Side-chain changes in an antibody Fv designed against an MmcQ/YjbR family protein

The target is an MmcQ/YjbR family DNA-binding protein from Bacillota: MNKKELAAHCLTQTGAREDYPFGPDPLVMKVASKMFALISDEGGFDNIALKCEPETAYLLRQQYAAVKPGYHLNKQHWNTVVMDGTVPDEEIRAMIDHSYALVARKLTRAEKQSLGL

The starting Fv is: VH: EVQLVQSGAEVKKPGASVKVSCKASGYTFTVSIIHWVRQAPGQGLEWIGGIFGNSGKTKYRQKFQGRVTMTADTSTSTVYMELSSLRSEDTAVYYCARGTLILRPDGARLGVEVWGQGTLVTVSS VL: DVQVTQSPSSLSASVGDRVTITCRSSQSINPNSLLNSLSWYLHKPGKAPQLLIYEISNRASGVPDRFSGSGSGTDFTLTISSLQPEDFATYYCMQSRDLSLTFGQGTKVEIK

Computed backbone of the complex, before any changes:
Amino acid sequence: MNKKELAAHCLTQTGAREDYPFGPDPLVMKVASKMFALISDEGGFDNIALKCEPETAYLLRQQYAAVKPGYHLNKQHWNTVVMDGTVPDEEIRAMIDHSYALVARKLTRAEKQSLGL
Amino acid sequence: EVQLVQSGAEVKKPGASVKVSCKASGYTFTVSIIHWVRQAPGQGLEWIGGIFGNSGKTKYRQKFQGRVTMTADTSTSTVYMELSSLRSEDTAVYYCARGTLILRPDGARLGVEVWGQGTLVTVSS
Amino acid sequence: DVQVTQSPSSLSASVGDRVTITCRSSQSINPNSLLNSLSWYLHKPGKAPQLLIYEISNRASGVPDRFSGSGSGTDFTLTISSLQPEDFATYYCMQSRDLSLTFGQGTKVEIK
């Protein structure tokens, strides 16, 4: 998947929106005020940082060389996935969906109601 | 269909090494951990270690540390287990088995469900 | 190292019997943990092991409803509600801890 495809999948999530809080790179995907994905093309590959349960994050890093601890993020809860072609697209989509679900679950009752969650 | 196909039976002398192969088909090899498990005659199942197909990372049971080496060849979807300094106690059927992480929005699952047919290794003087 | 102890080591039963096999781990198992989990396997001579139950209580694909897993902490149980002819085999519990696998000694279920 490339940057456009990653962003497109993130935007299929209810209440997902783009933001640029740090300038044009990275592209940040949010639900309400919370980040669930950061998409960048720094370093010659497109990459996406995603939130993950700590045990699952550890397992994904053991399983895939392209999955690394989150850059400038809590390494226990964030992975960076490099789009080098070695991780199947369906796995990348599952990681995006997992990140969104984790973040959306922690929204306030009012935020969930205003988004139809 | 997902399958693991192992190399054929081996007869070895004490002090030799054996290298057993496990070839994956029907799935992307690089998304799994491959475990090696053996059963000696009249004994239960014993875990030897495992290897992640994509990253090449390994974990060995302490008992085998220093005698076992596991490697992966992603171009052929094959893992190898080499056991050195063989003893008569190493006579066993050696299995490879696939562990797969399944990720869903509500959580993840990890299971070891697919097994190879087994490879008999006989160590005799 | 994790130690996993099965009981009984063998049993004789008839078709239709309820069979219960127990497994005790030296390390407590958290049901919410992927890195510390318990599974059950069936093994017949000349065949590869077959996964029955993963994560304490979940049946693997294609496993009949007569197989169930339960337990918590250090004590776990496999139950076969009505034994069938194809169920005569050796059963193993297995603990996965930090991706290391530890098998119990096995329980041989024989026809009476």
């Amino acid at each position: 998947m490339n940057k456009k495809e990653l962003a497109a999948h993130c935007l299929t999530q209810t209440g997902a929106r783009e933001d640029y809080p740090f300038g044009p790179d990275p592209l940040v995907m949010k639900v309400a005020s919370k980040m669930f994905a950061l998409i960048s093309d720094e370093g010659g590959f497109d990459n996406i940082a995603l939130k993950c349960e700590p045990e699952t994050a550890y397992l994904l890093r053991q399983q895939y060389a392209a999955v690394k601890p989150g850059y400038h993020l809590n390494k226990q809860h964030w992975n960076t996935v490099v789009m080098d072609g070695t991780v199947p697209d369906e796995e990348i989509r599952a990681m995006i969906d997992h990140s969104y679900a984790l973040v959306a679950r922690k929204l306030t009752r009012a935020e969930k109601q205003s988004l139809g969650l | 269909e997902v399958q693991l196909v192992q190399s054929g039976a081996e007869v070895k002398k004490p002090g030799a090494s054996v290298k057993v192969s496990c070839k994956a088909s029907g799935y992307t090899f690089t998304v799994s951990i491959i475990h090696w498990v053996r059963q000696a005659p009249g004994q239960g199942l014993e875990w030897i270690g495992g290897i992640f197909g994509n990253s090449g990372k390994t974990k060995y049971r302490q008992k085998f540390q220093g005698r076992v080496t596991m490697t992966a060849d992603t171009s052929t979807s094959t893992v190898y287990m080499e056991l050195s300094s063989l003893r008569s106690e190493d006579t066993a059927v050696y299995y490879c088995a696939r562990g797969t992480l399944i990720l869903r929005p509500d959580g993840a699952r990890l299971g070891v469900e697919v097994w190879g047919q087994g490879t008999l290794v006989t160590v005799s003087s | 190292d994790v130690q996993v102890t099965q009981s009984p080591s063998s049993l004789s039963a008839s078709v239709g019997d309820r069979v219960t096999i127990t497994c005790r781990s030296s390390q407590s198992i958290n049901p919410n943990s992927l890195l510390n989990s318990l599974s059950w396997y069936l093994h017949k001579p000349g065949k590869a092991p077959q996964l029955l139950i993963y994560e304490i209580s979940n049946r693997a694909s294609g496993v009949p409803d007569r197989f169930s897993g339960s337990g918590s902490g250090t004590d776990f149980t496999l139950t076969i509600s009505s034994l069938q002819p194809e169920d005569f085999a050796t059963y193993y519990c297995m603990q996965s801890r930090d991706l290391s696998l530890t098998f119990g000694q096995g329980t041989k279920v024989e026809i009476k």

Numbering is sequential along each chain and follows no antibody scheme. Binder residues are marked VH or VL, and unmarked residues belong to the target. Every structure, gain, loss and tie described here is a computed estimate, not a measurement.

The site spans two helical stretches, E55 to Q63 and A94 to H98, and the loop at Y64. In the starting design, VH L101, VH L110, VL L34, VL L35 and VL L99 gather around L59. CDR-H2 lies along R61 to Y64, CDR-L1 hydrogen-bonds to E55, and VH L103 rests against A94, M95 and H98.

1. VH N54->S with VH R104->S scores level with the starting design, and neither change is kept. VH S54 still lies against Y64, and VH S104 retains the hydrogen bond to H98, which is made by the binder's backbone and so need not depend on arginine. VH P105 loses its packing against D97.

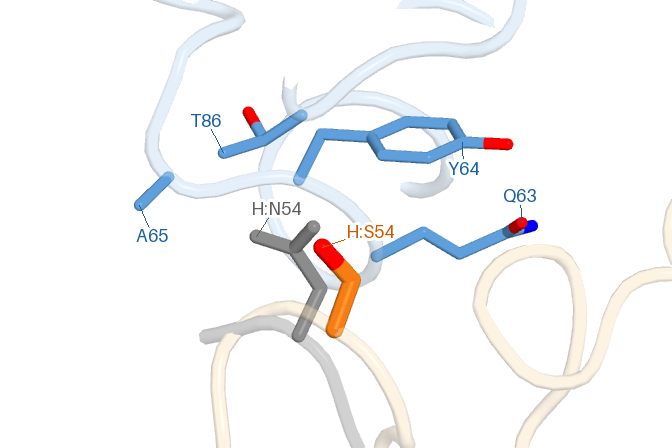
VH N54->S beside Q63, Y64, A65 and T86, with the old side chain gray, the new one orange and target residues blue. In every panel, a dashed line is a polar contact in that particular model; some don't hold up in repeat predictions, and the text doesn't count them.

2. VH D106->R is expected to hurt. The CDR-H3 aspartate has no stable target contact, whereas the arginine lies against the target's R105, so repulsion between positive charges is a plausible cost in this pose. CDR-H2 also rearranges, gaining some contacts but losing its hydrogen bonds to the backbone of R61 and Q62.

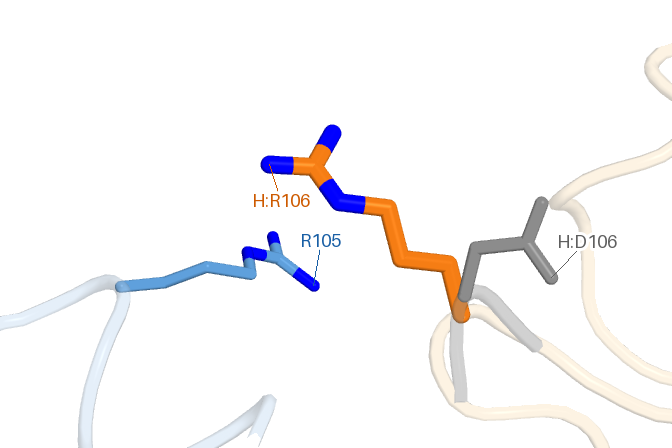
VH D106->R next to the target's R105.

3. VH F52->L, VH L101->V, VH L110->I and VL L35->I together rank far worse. No reliable pose emerges, so the new contacts are unknown. Beforehand, VH F52 covers Q62 and Q63, and all three leucines touch L59. Since every replacement is nonpolar, hydrophobicity alone seems insufficient: losing the ring or branching closer to the backbone may spoil the fit.

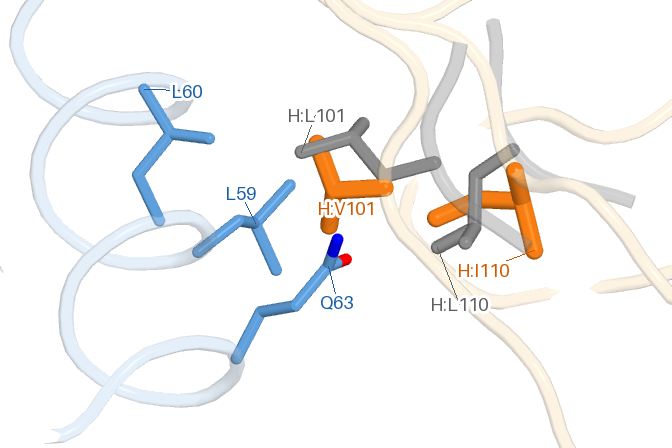
VH L101->V and VH L110->I with L59, L60 and Q63.

4. VH N54->Y with VH P105->L gives a predicted loss. The tyrosine keeps the contact with Y64 and adds A65, while the leucine keeps those with D97 and H98 and adds A101. The wider packing may fail to make up for the lost hydrogen bond from VH K57 to the R61 backbone, or for removing proline's restraint on CDR-H3.

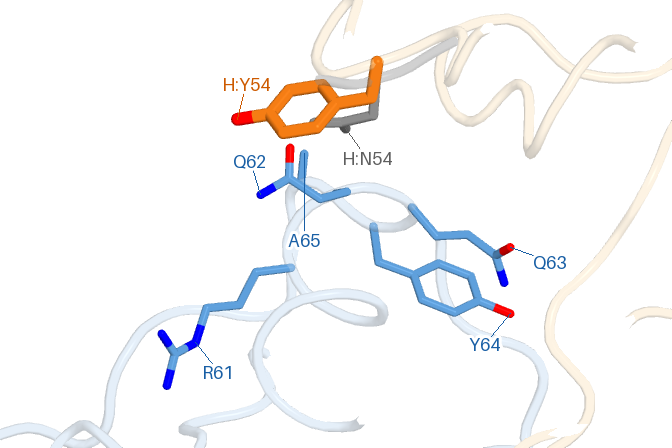
VH N54->Y along R61 to A65, with the old binder superposed on the new pose.

5. VH F52->A with VH L103->V scores far below the starting design. The complex cannot be modelled with confidence. Both side chains shrink, which probably withdraws packing from both helical stretches at once: Q62 and Q63 on one, and A94, M95 and H98 on the other.

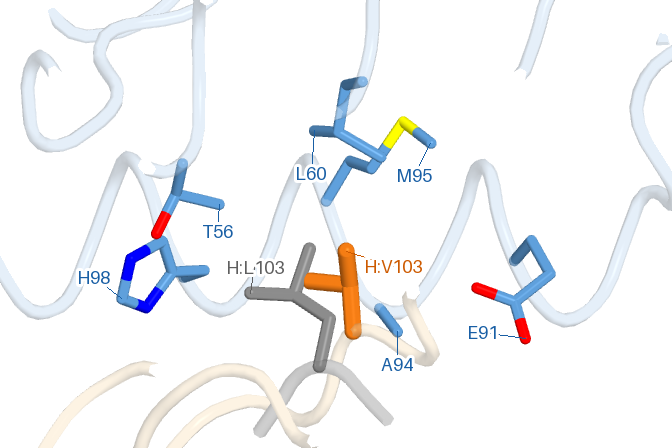
VH L103->V among T56, L60, A94, M95 and H98.

6. VH F52->N, VH S55->Q, VH L103->N and VL S33->H are expected to make a much weaker binder. Its placement on the target is uncertain. Polar amides replace the hydrophobic groups that meet Q62 and M95, and larger residues replace the serines that hydrogen-bond to the Q62 backbone and to E55. Any of these could contribute.

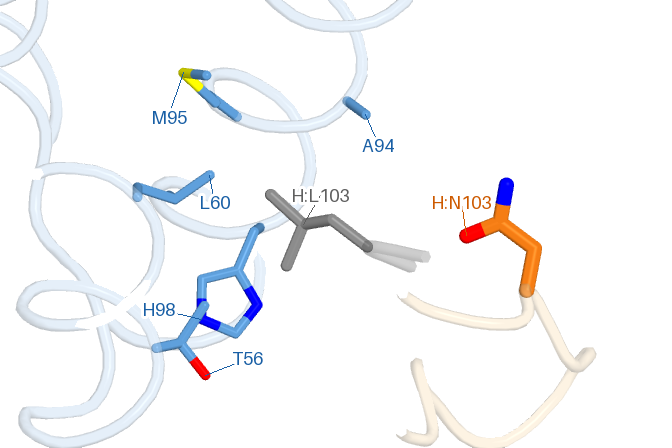
VH L103->N near A94, M95 and H98, with the variant superposed on the earlier design's pose.

7. VH V31->F leaves the ranking essentially unchanged and is not adopted. In CDR-H1, the valine touches Y64 and makes a backbone hydrogen bond to Q63. The phenylalanine stays against Y64 and reaches E91 but gives up that bond, in what appears to be an even trade.

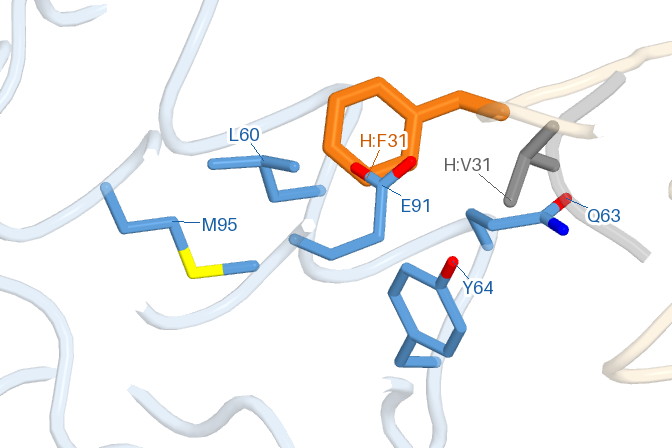
VH V31->F near Q63, Y64 and E91, with the old binder overlaid on the new pose.

8. VH V31->F with VL L99->I ranks better, and this pair is carried forward in the best design so far. The ring now lies against L59, L60 and Q63 instead of Y64, a more hydrophobic setting that should suit it. VL I99 only grazes L59, where the leucine was packed, and neighbouring VL D98 gains contact with Y58. Comparison with variant 7 indicates that the isoleucine helps when VH F31 is present, perhaps by letting the Fv settle differently.

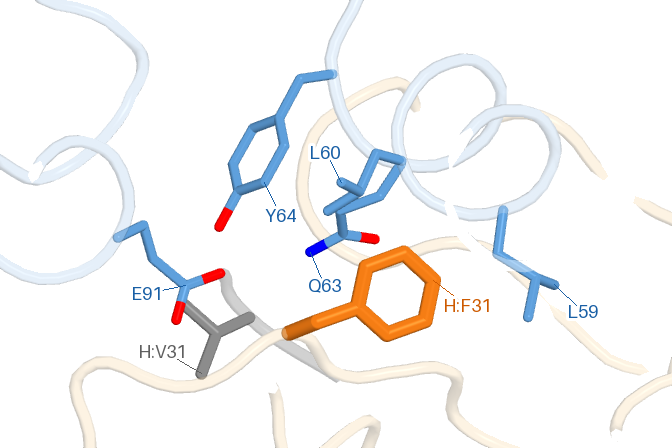
VH V31->F near L59, L60 and Q63, with the old binder overlaid on the new pose.

9. VH T30->Q, VH N54->V, VH D106->L and VL L35->I bring a large predicted loss against variant 8. The pose shifts. VH N54 had lain against Q63 and Y64 and hydrogen-bonded to the T86 backbone, whereas valine has no polar side-chain group and merely brushes Q62. VL I35 keeps L59 but loses E55 and Y58, and the bond from VL S33 to E55 also goes. VH Q30 remains peripheral, and new packing of VH L106 against A101 does not rescue the variant.

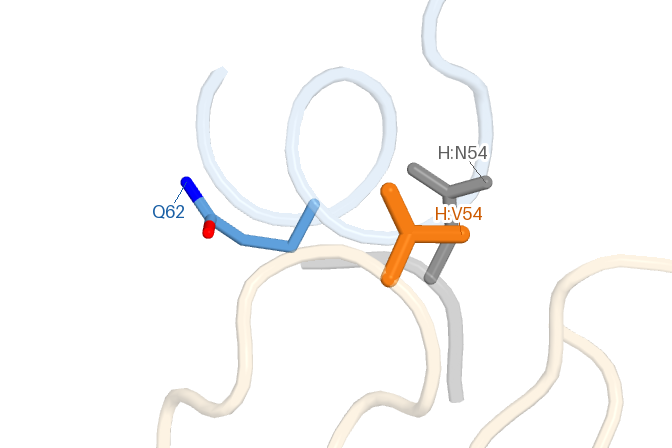
VH N54->V beside Q62, with the old binder superposed on the new pose.

10. VH F52->K with VL S33->E ranks far below the best design so far. There is no dependable model of its contacts. A flexible, charged lysine is probably a poor substitute for the ring over Q62 and Q63, and glutamate would put a negative charge where serine hydrogen-bonds to the acidic E55.

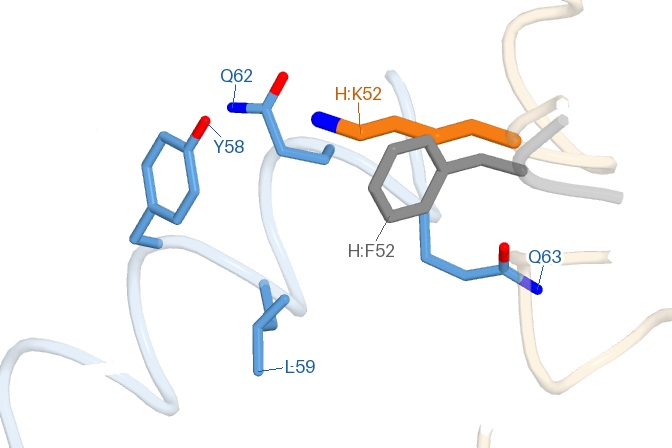
VH F52->K near Y58, L59, Q62 and Q63, with the variant placed on the earlier design's pose.

11. VH N54->V, VH L101->D, VH P105->E and VL D98->N are expected to hurt greatly. The binding mode is unresolved. Burying an aspartate where VH L101 meets L59 and L60 is a likely penalty. However, the variant also removes the amide that bonds to T86, adds an acid near D97 and alters the residue that bonds to Y58, so the cause cannot be assigned.

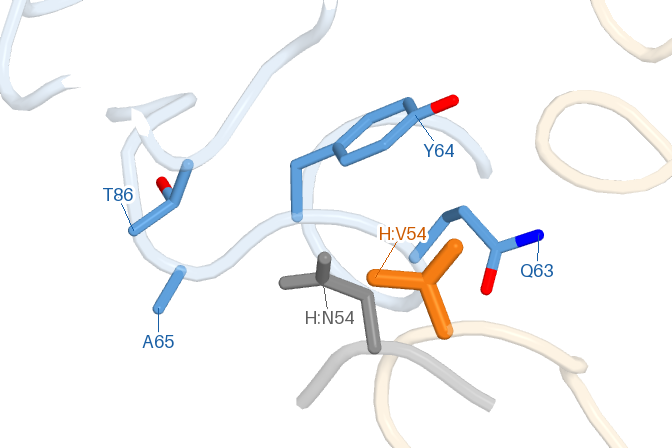
VH N54->V with Q63, Y64, A65 and T86.

12. VH R104->Q, VL S33->N, VL L34->I and the reversion VL I99->L score far below variant 8. VH Q104 preserves the backbone bond to H98. VL N33 touches E55 and VL I34 touches T56 and L59, but both positions lose their hydrogen bonds to E55. VL L99 returns to L59, while VL D98 leaves Y58 and VH N54 loses its bond to T86. The added packing seems a poor exchange for these polar contacts.

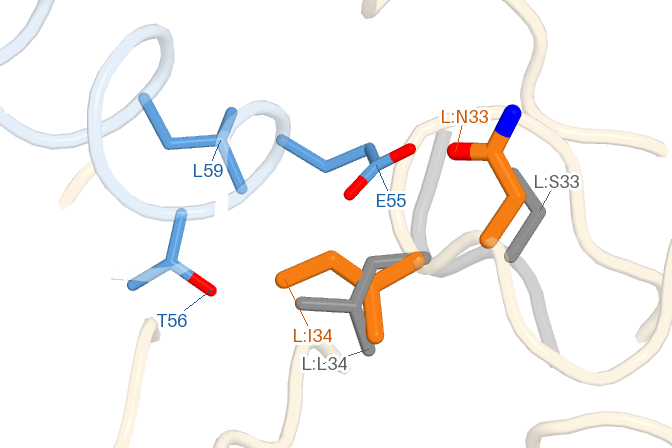
VL L34->I and VL S33->N beside E55, T56 and L59.

13. VH G99->L is a predicted gain and joins the best design so far. Neither residue makes a lasting contact with the target. The backbone bond to H98 passes from VH R104 to VH P105, and VH L101 loses contact with L60, which does not explain the gain. Leucine may act indirectly, by restricting CDR-H3 where glycine leaves it flexible.

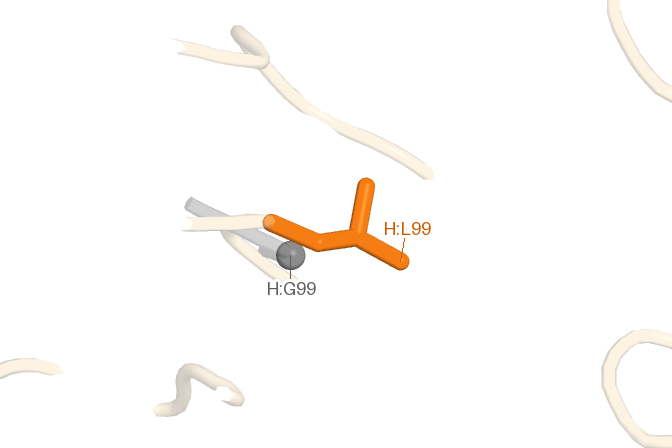
VH G99->L, with no target residue near enough to be shown.

14. VH F31->R with VH S32->Q is expected to be a much weaker binder than variant 13. Arginine forms a salt bridge with E91 but abandons the ring's packing against L59, L60 and Q63. VH Q32 makes a backbone hydrogen bond to Q63, which the serine only skims. The new polar contacts apparently cannot replace the aromatic packing, although the two changes are not tested separately.

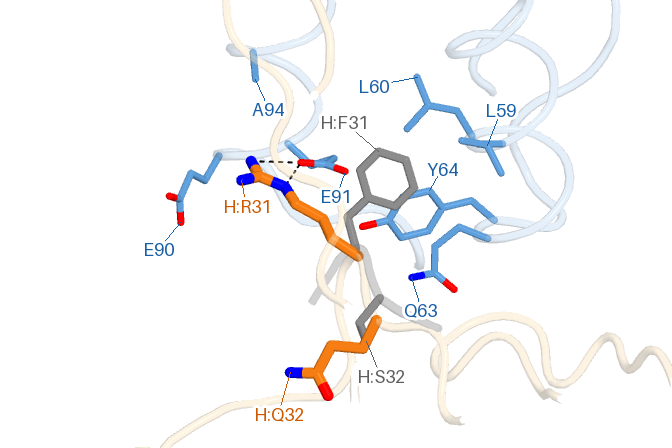
VH F31->R and VH S32->Q near L59, L60, Q63 and E91.

15. VH F29->S, VH G53->P, VH D106->R and VH V112->D together score above variant 13, and all four are kept. VH positions 29 and 112 make no stable target contact before or after, and VH position 53 stays at the fringe of Q63. VH R106 lightly touches E53 and H98, without the close approach to the target's R105 seen in variant 2. Elsewhere, VH T30 gains a hydrogen bond to Y64 and packing against P88, VH F31 adds E91, and VL D98 loses Y58. The benefit may come from repositioning CDR-H1, but no single change can be credited.

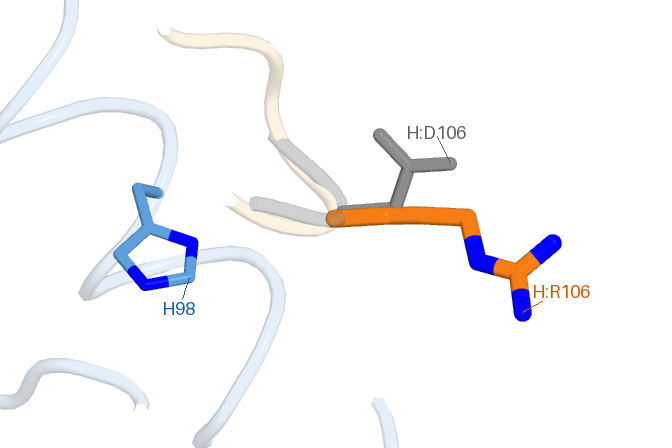
VH D106->R beside H98.

16. The reversion VH F31->V ranks worse than variant 15 and is discarded. The ring's contacts with L59, L60, Q63 and E91 shrink to a marginal touch on Q63. VH T30 also loses Y64 and P88, and VH G107 loses its backbone bond to H98. This single change shows that phenylalanine is favored in this background, although it is neutral in variant 7.

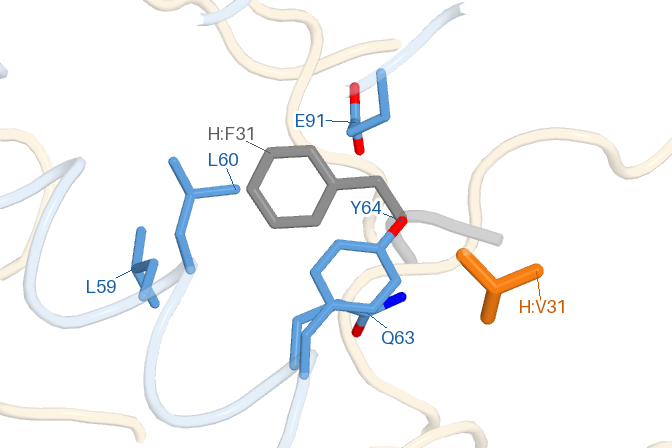
VH F31->V among L59, L60, Q63, Y64 and E91.

The best design overall is variant 15, which ranks far better than the start and has a confidently predicted interface. It carries VH F29->S, VH V31->F, VH G53->P, VH G99->L, VH D106->R, VH V112->D and VL L99->I.

Its sequence is: VH: EVQLVQSGAEVKKPGASVKVSCKASGYTSTFSIIHWVRQAPGQGLEWIGGIFPNSGKTKYRQKFQGRVTMTADTSTSTVYMELSSLRSEDTAVYYCARLTLILRPRGARLGDEVWGQGTLVTVSS VL: DVQVTQSPSSLSASVGDRVTITCRSSQSINPNSLLNSLSWYLHKPGKAPQLLIYEISNRASGVPDRFSGSGSGTDFTLTISSLQPEDFATYYCMQSRDISLTFGQGTKVEIK

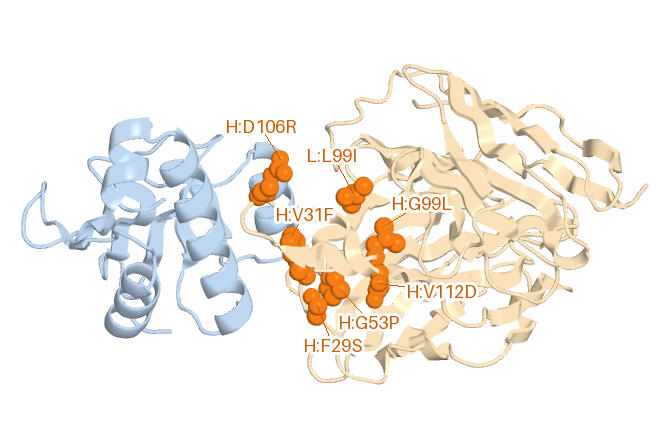
The whole final complex, with the target pale blue, the binder pale orange and side chains that differ from the start as orange spheres.

The predictions favor a closely fitted hydrophobic cover over L59 and its neighbours: aromatic rings at VH 31 and VH 52, and leucines at VH 101 and VL 35, with VH L103 against A94, M95 and H98. Of these, only VH F31 is tested alone, and support for the others comes from contacts and combined changes. Leucine at VH 99, and isoleucine at VL 99 alongside VH F31, are favored despite little or no direct contact.

Around this core, the predictions favor small polar side chains: VL S33 for E55, VH T30 for Y64, and VH N54 and VH S55 for the backbone of T86 and Q62. The longer VH K57 reaches the R61 backbone. H98 is hydrogen-bonded by the CDR-H3 backbone, and VH 104 appears to tolerate serine. The predictions disfavor variants that shrink the core side chains or make them polar or charged, trade the hydrogen bonds to E55 for packing, or bring like charges close to E55 or the target's R105.